# Tuning a helical minibinder against a PRC-barrel protein

The target, a PRC-barrel domain-containing protein from Bacillaceae: MRTFELIKGLPVITGTNGENLGTVTDLCIAEGKVTGLIVSKRNFLKQKLYLDYSKVLSIGPDGIIISSPEELEKGITKSIHTLSHQSPIAGKMVMTSEGRALGVLHDVYFNDEVGTIVGYEISDGFFSDLQDGKKIIKSGGAASIGKDTIIVTPEMT

The starting binder, 88 residues long: NDEYDFQVVIFEKNLHDLSQALRNLGPDRGIIRIMYAAARRVYRKARRLRRAMRRSPDKSAQMRRLIRRAARLLRKLARLIRKLRRLL

The two are predicted to dock like this:
């Protein structure tokens, strides 16, 4: 179990020789799953590379392991939604399919083995978050990313 | 044991958020820092317990003891976090 905020900035390491290839800067998200990671390359240009999530061998406390540098792909498809930077999902209003507003998306909780999003972290504003904490909405199924809103199916409790 | 893993990460996020708030505290921050450190210690115990549960056979007497200990640690951590938020 991971969140983006808790893996942000972790190094991406090759499992064969321990080479540090760069740092995680974003999540790619589609259809209720983390589909990939955005990696800032370890060079003066800090080139952004795409890592398909299926290529992640493990996520440890100090790094993310992949098999080889070739798993990092040049170019990030313009149609991909990321959590923070490209057509960002964070900051959108989260609603149920019945039109009930839940709040503003801050982060996601996902299963680190397969990338399935298991929870949405919702902000109700700075002071509410401080006094009561952020709300966690457990995912009960697929999510739909719209232009202005995210439609979620909460787990029934 | 996906539910325990989820709860441990939720508490890690809560402590992350509180650590940000602690950087901006006013002059009466000694008790809040002490309570934060106590919450961090309970969190570390809960994280270590998660590793022990991953290694233990399901439906064992050891697993049942680990589950009872996990429930106590999560309740203690929840109480400490609620107290911290009230002091902020």
């Amino acid at each position: 179990m991971r969140t983006f905020e808790l893996i942000k900035g972790l190094p991406v390491i090759t499992g064969t020789n321990g080479e540090n290839l760069g740092t995680v800067t974003d999540l790619c998200i589609a259809e209720g799953k983390v589909t990939g990671l955005i990696v800032s390359k370890r060079n003066f240009l800090k080139q952004k590379l795409y890592l398909d999530y299926s290529k992640v061998l493990s996520i440890g406390p100090d790094g993310i392991i992949i098999s080889s540098p070739e798993e990092l792909e040049k170019g990030i498809t313009k149609s991909i939604h990321t959590l923070s930077h490209q057509s960002p999902i964070a900051g959108k209003m989260v609603m149920t399919s019945e039109g009930r507003a839940l709040g503003v998306l801050h982060d996601v909780y996902f299963n680190d083995e397969v990338g399935t999003i298991v929870g949405y972290e919702i902000s109700d504003g700075f002071f509410s978050d401080l006094q009561d904490g952020k709300k966690i909405i457990k995912s009960g199924g697929a999510a739909s990313i719209g232009k202005d809103t995210i439609i979620v199916t909460p787990e029934m409790t | 044991n996906d539910e325990y893993d989820f709860q441990v990460v939720i508490f890690e996020k809560n402590l992350h958020d509180l650590s940000q708030a602690l950087r901006n505290l006013g002059p009466d921050r000694g008790i809040i820092r002490i309570m934060y450190a106590a919450a961090r210690r309970v969190y570390r115990k809960a994280r270590r317990l998660r590793r022990a549960m991953r290694r233990s056979p399901d439906k064992s007497a050891q697993m049942r003891r680990l589950i009872r200990r996990a429930a106590r640690l999560l309740r203690k951590l929840a109480r400490l976090i609620r107290k911290l938020r009230r002091l902020l």

The site combines target strand residues (D107, Y109, V118, E121, I136, K138), the N-terminus from M1 to L6, and a helix and loop spanning F126 to K134. The binder meets it mainly with its first helix.

All structures and binding effects here are model predictions, not experimental findings. Each mutant is compared with the template, the best design so far. Substitutions always refer to the binder.

## K76R

Does the K76R mutant bind less well than the template?

Result: No, it is predicted to bind about as well. Neither side chain makes steady target contact from this spot on helix 3, and the positive charge is conserved. The template keeps K76.

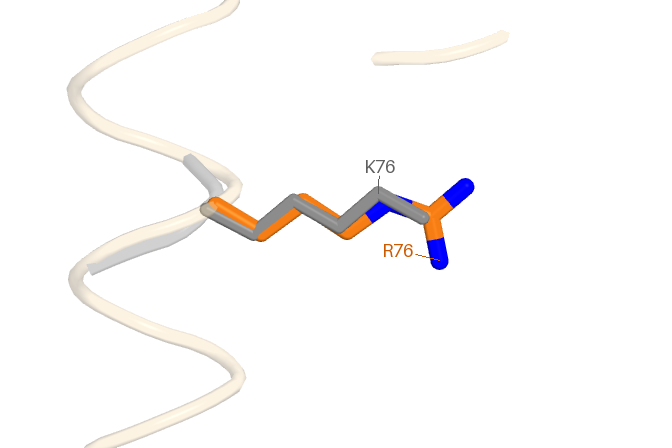
K76R, with no target residue near enough to draw; close-ups show old side chains in gray, new ones in orange and target residues in blue. In every panel, a dashed line is a polar contact in that particular model; the discussion ignores those that don't recur across predictions.

## K13M

Tighter or looser binding after K13M?

Result: Much looser, the model predicts, with no reliable pose. On helix 1, K13 forms salt bridges with target E5, D107 and E121 and rests against T3, L6 and Y109. Methionine has similar reach but no charge, which suggests that this acidic cluster needs a positive partner.

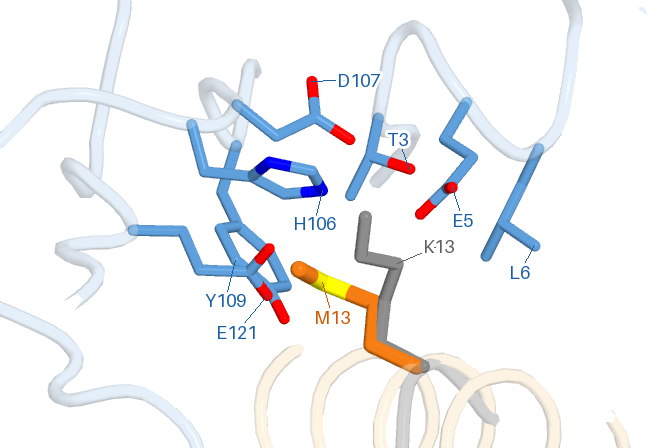
K13M overlaid on the template's pose, near target E5, D107 and E121.

## I10T and K13Y

What do I10T and K13Y do to binding?

Result: They greatly weaken predicted binding, and the mutant cannot be placed confidently. Threonine puts a smaller, polar group where helix 1's I10 touches target Y109 and I136, while tyrosine removes K13's charge. Either could contribute.

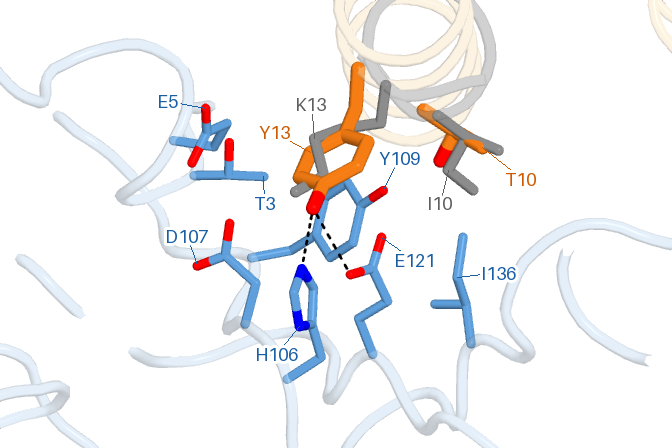
I10T and K13Y near target D107, Y109, E121 and I136.

## D2V and F6N

Does the D2V/F6N mutant gain or lose affinity?

Result: It loses predicted affinity. On helix 1, position 2 has no steady contact either way, but F6 lies against target M1, Y109, V118, I136 and K138. Asparagine keeps only M1, probably being too small and polar for this largely hydrophobic patch. Binder E3 also loses its salt bridge to target K138.

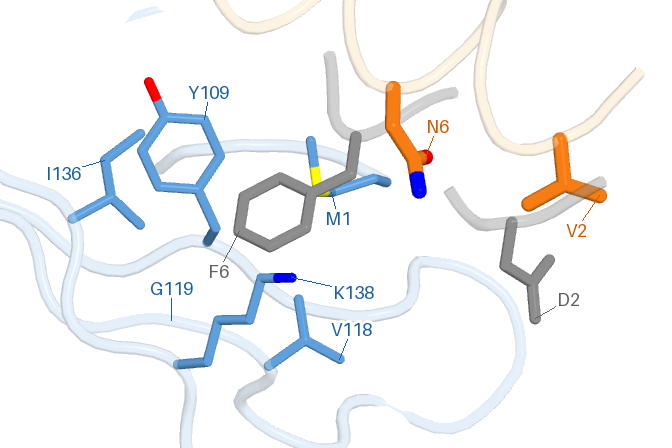
D2V and F6N, with target M1, Y109, V118, I136 and K138.

## A21I and Y36H

Do A21I and Y36H leave affinity intact?

Result: Predicted affinity actually increases, and this mutant becomes the template. A21 on helix 1 only grazes target L130, and neither I21 nor position 36 on helix 2 makes steady contact. Elsewhere, binder R82 gains contact with target G133, while binder D17 loses its salt bridge to K134. The contacts offer no clear explanation.

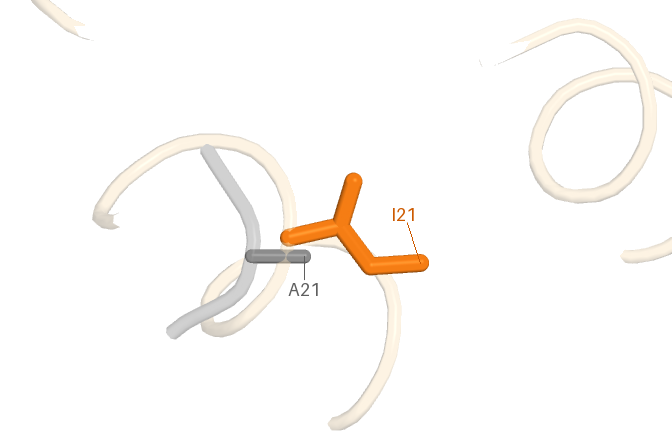
A21I, with the old binder overlaid on the new pose and no target residue near enough to draw.

## R86H

Does the R86H mutant bind less well than the template?

Result: Yes, less well in the model. R86, at the end of helix 3, touches target L130 and hydrogen-bonds to its backbone. Histidine does neither, plausibly because it is shorter.

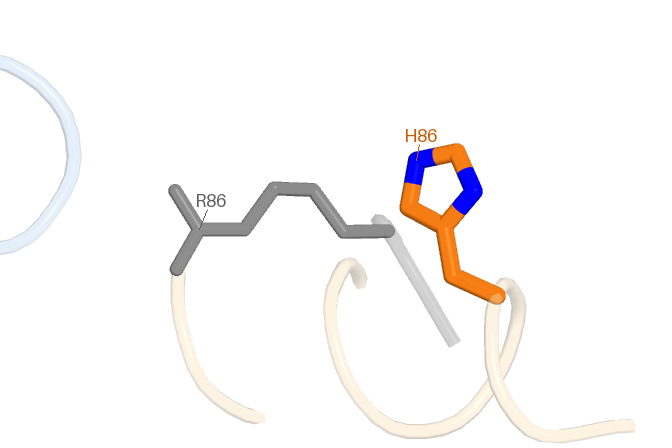
R86H, with the old binder overlaid on the new pose and no target residue near enough to draw.

## E3D and K13Y

Tighter or looser after E3D and K13Y?

Result: Predicted binding is far looser, and the pose changes. The shorter D3 on helix 1 loses the salt bridge to target K138. Y13 sits against target M1, R2 and Y109, without any of lysine's salt bridges. Both losses could matter.

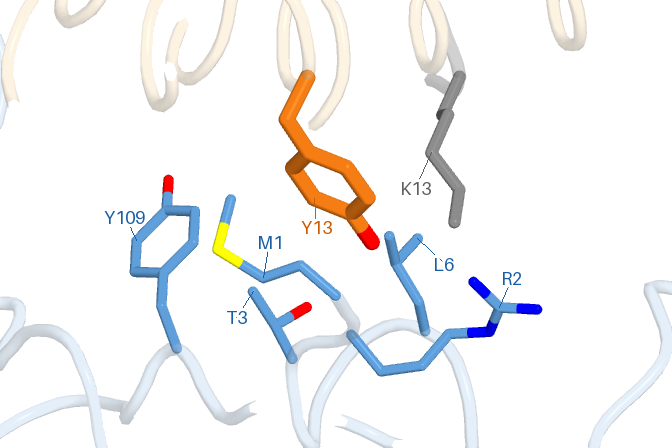
K13Y near target M1, R2 and Y109, with the old binder overlaid on the new pose.

## D5E

What does D5E do to binding?

Result: It strengthens predicted binding and joins the template. On helix 1, D5 simply touches target M1. Glutamate, one carbon longer, also hydrogen-bonds to M1's backbone, which may outweigh sitting near the like-charged target D112. The pose shifts too, and binder D17 regains its salt bridge to target K134.

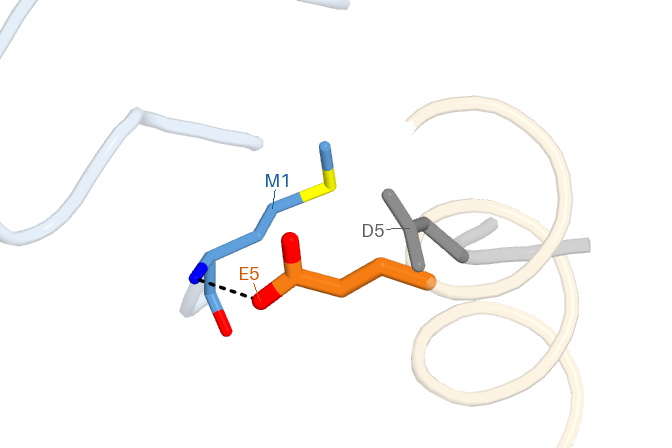
D5E beside target M1.

## E12D

Does the E12D mutant gain or lose affinity?

Result: It loses a great deal of predicted affinity. Both side chains touch target L6 from helix 1, so the local contact doesn't explain the drop. Binder K13 loses its salt bridge to target E5, and aspartate's weaker preference for helices may play a part.

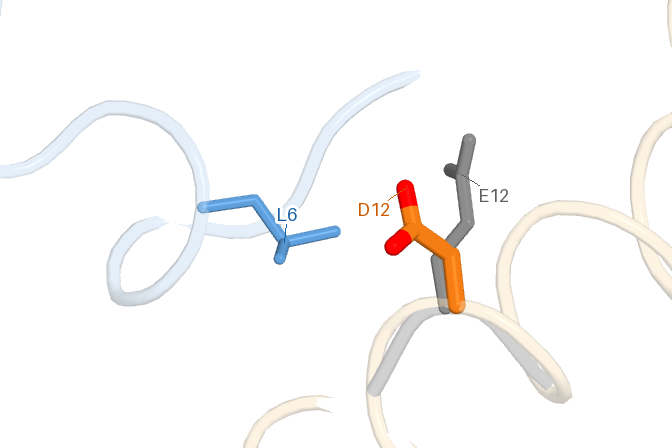
E12D beside target L6.

## K13V and L25A

Do K13V and L25A leave affinity intact?

Result: No, predicted affinity drops. V13 keeps only the contact with target L6, again leaving the acidic cluster without its lysine. In a binder loop, alanine gives up L25's hydrophobic contact with target F126. The two effects cannot be separated.

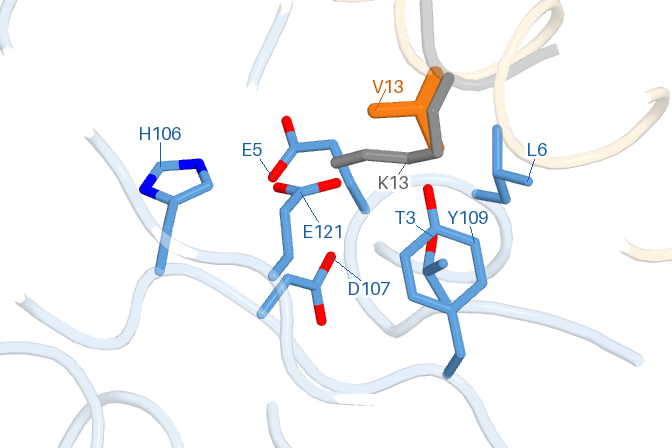
K13V near target E5, L6, D107 and E121.

## F6N and I10V

Does the F6N/I10V mutant bind less well than the template?

Result: Yes, it is predicted to bind far less well, and its placement is uncertain. Both substitutions shrink side chains that share target Y109 and I136, probably leaving that patch poorly covered.

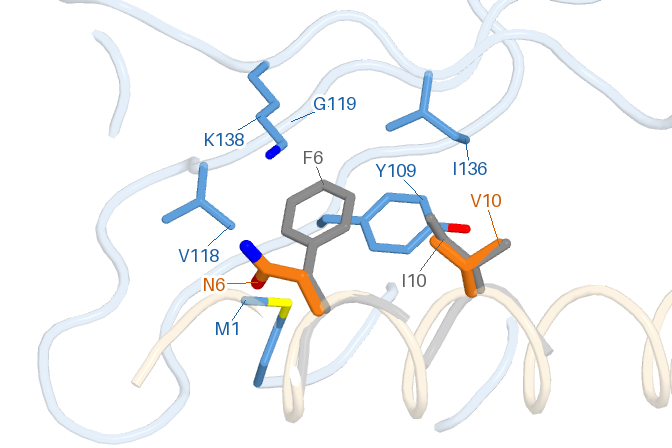
F6N and I10V overlaid on the template's pose, near target Y109, V118 and I136.

## F6L and I34K

Tighter or looser after F6L and I34K?

Result: Much looser, by prediction. Leucine stays hydrophobic but misses target V118 and I136, which the phenyl ring reaches. On helix 2, I34 touches target L130; lysine adds F127 and Q131 but brings a charge beside nonpolar side chains. Either change could be costly.

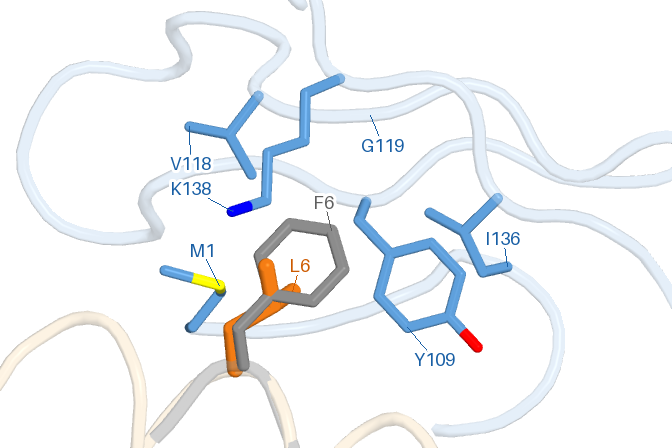
F6L among target M1, Y109, V118, I136 and K138.

## K13L and I31F

What do K13L and I31F do to binding?

Result: They sharply weaken modelled binding, leaving no dependable pose. Leucine cannot form K13's salt bridges, and phenylalanine adds bulk where helix 2's I31 meets target L130. Given K13M, the lost charge may be enough.

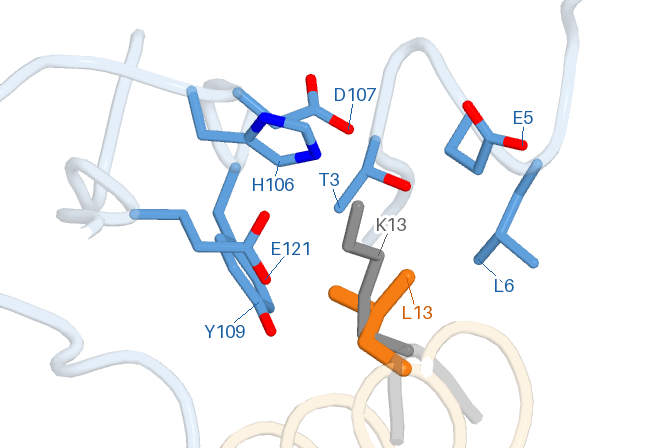
K13L near target E5, D107 and E121.

## E5K and L18I

Does the E5K/L18I mutant gain or lose affinity?

Result: Predicted affinity falls steeply. Lysine might seem a better neighbor for target D112, but it makes no steady contact, forfeiting glutamate's packing and hydrogen bond with target M1. Position 18 on helix 1 just brushes target L130 either way, so E5K is the likelier cause.

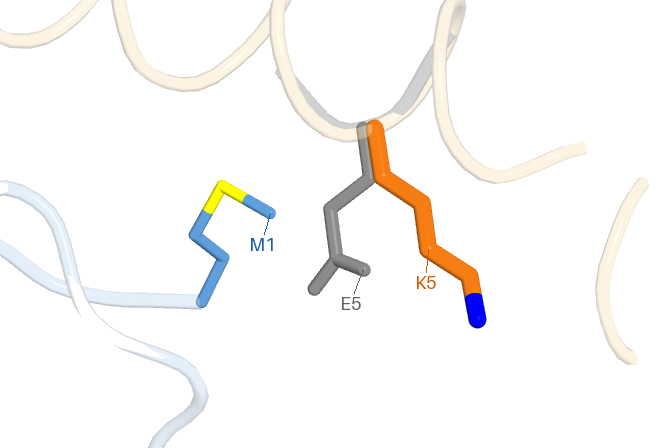
E5K near target M1.

## N14Y and L15E

Do N14Y and L15E leave affinity intact?

Result: Predicted affinity rises, and both enter the template. Neither original helix 1 residue makes steady target contact, nor does E15. Y14, however, hydrogen-bonds to the backbone of target L130, Q131 and G133 and lies against D132 and G133. Its long ring and hydroxyl probably drive the gain, though it is never tested alone. Binder I34 and M35 also gain contacts with target Q131 and L130, respectively.

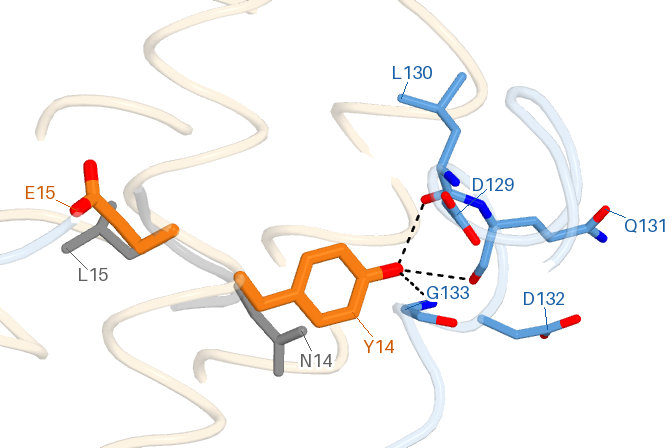
N14Y and L15E, with target D129 through G133.

## Y14R and R41K

Does the Y14R/R41K mutant bind less well than the template?

Result: Yes, far less well in the model. R14 still hydrogen-bonds to the target backbone, at D129, L130 and Q131, but no longer rests on D132. On helix 2, K41 loses arginine's bond to the Q131 backbone, and binder I34 loses its contacts. The ring, the R41 bond or both may matter.

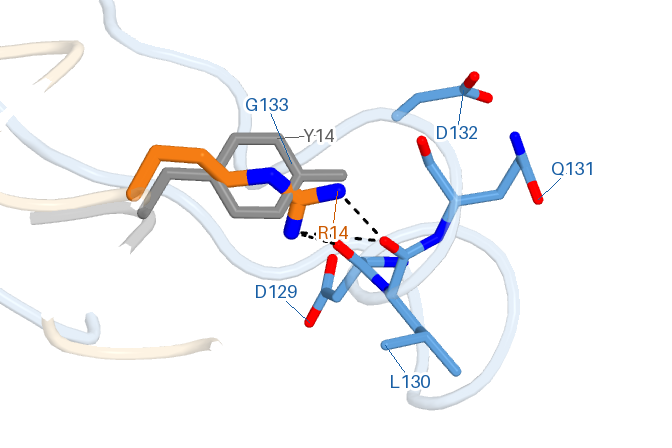
Y14R beside target D129 through G133.

## F6K

Tighter or looser after F6K?

Result: Far looser, the model predicts, with no convincing pose. This single substitution replaces the ring against target M1, V118, I136 and K138 with a flexible, charged chain. Burying that charge, next to another lysine, is probably unfavorable.

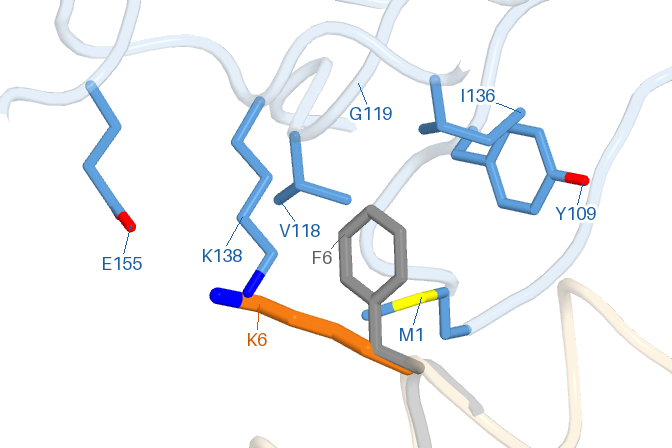
F6K overlaid on the template's pose, near target M1, V118, I136 and K138.

## What the target wants

The best design carries D5E, N14Y, L15E, A21I and Y36H, and is predicted to bind far better than the start, with a confidently modelled interface.

Its sequence: NDEYEFQVVIFEKYEHDLSQILRNLGPDRGIIRIMHAAARRVYRKARRLRRAMRRSPDKSAQMRRLIRRAARLLRKLARLIRKLRRLL

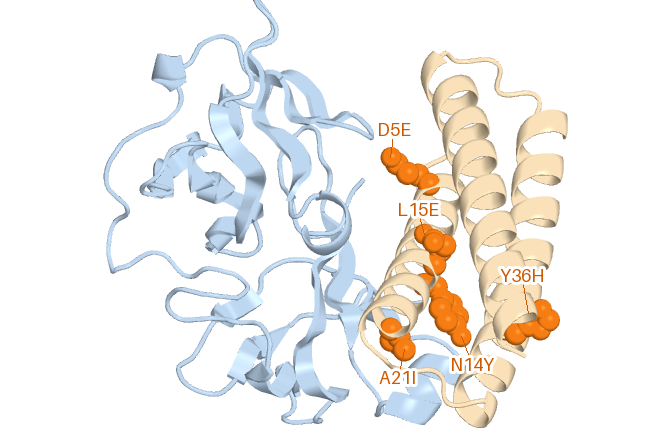
The final complex, with the target pale blue, the binder pale orange and side chains that differ from the start as orange spheres.

The predictions favor an interface carried by binder helix 1. They call for an aromatic ring at position 6, flanked by hydrophobic V9 and I10, over the target's M1, Y109, V118 and I136. At position 13 they favor lysine, facing target D107 and E121. Glutamate at 5 reaches the target's M1 backbone, and tyrosine at 14 appears to suit the backbone from L130 to G133. Helix 2 lends support, with nonpolar I34 and M35 on target L130 and R41 bonding to the Q131 backbone.

The predictions argue against uncharged residues at 13, smaller or charged ones at 6, and probably a positive charge at 5. Even modest swaps deserve care: aspartate at 12 and histidine at 86 both reduce computed affinity.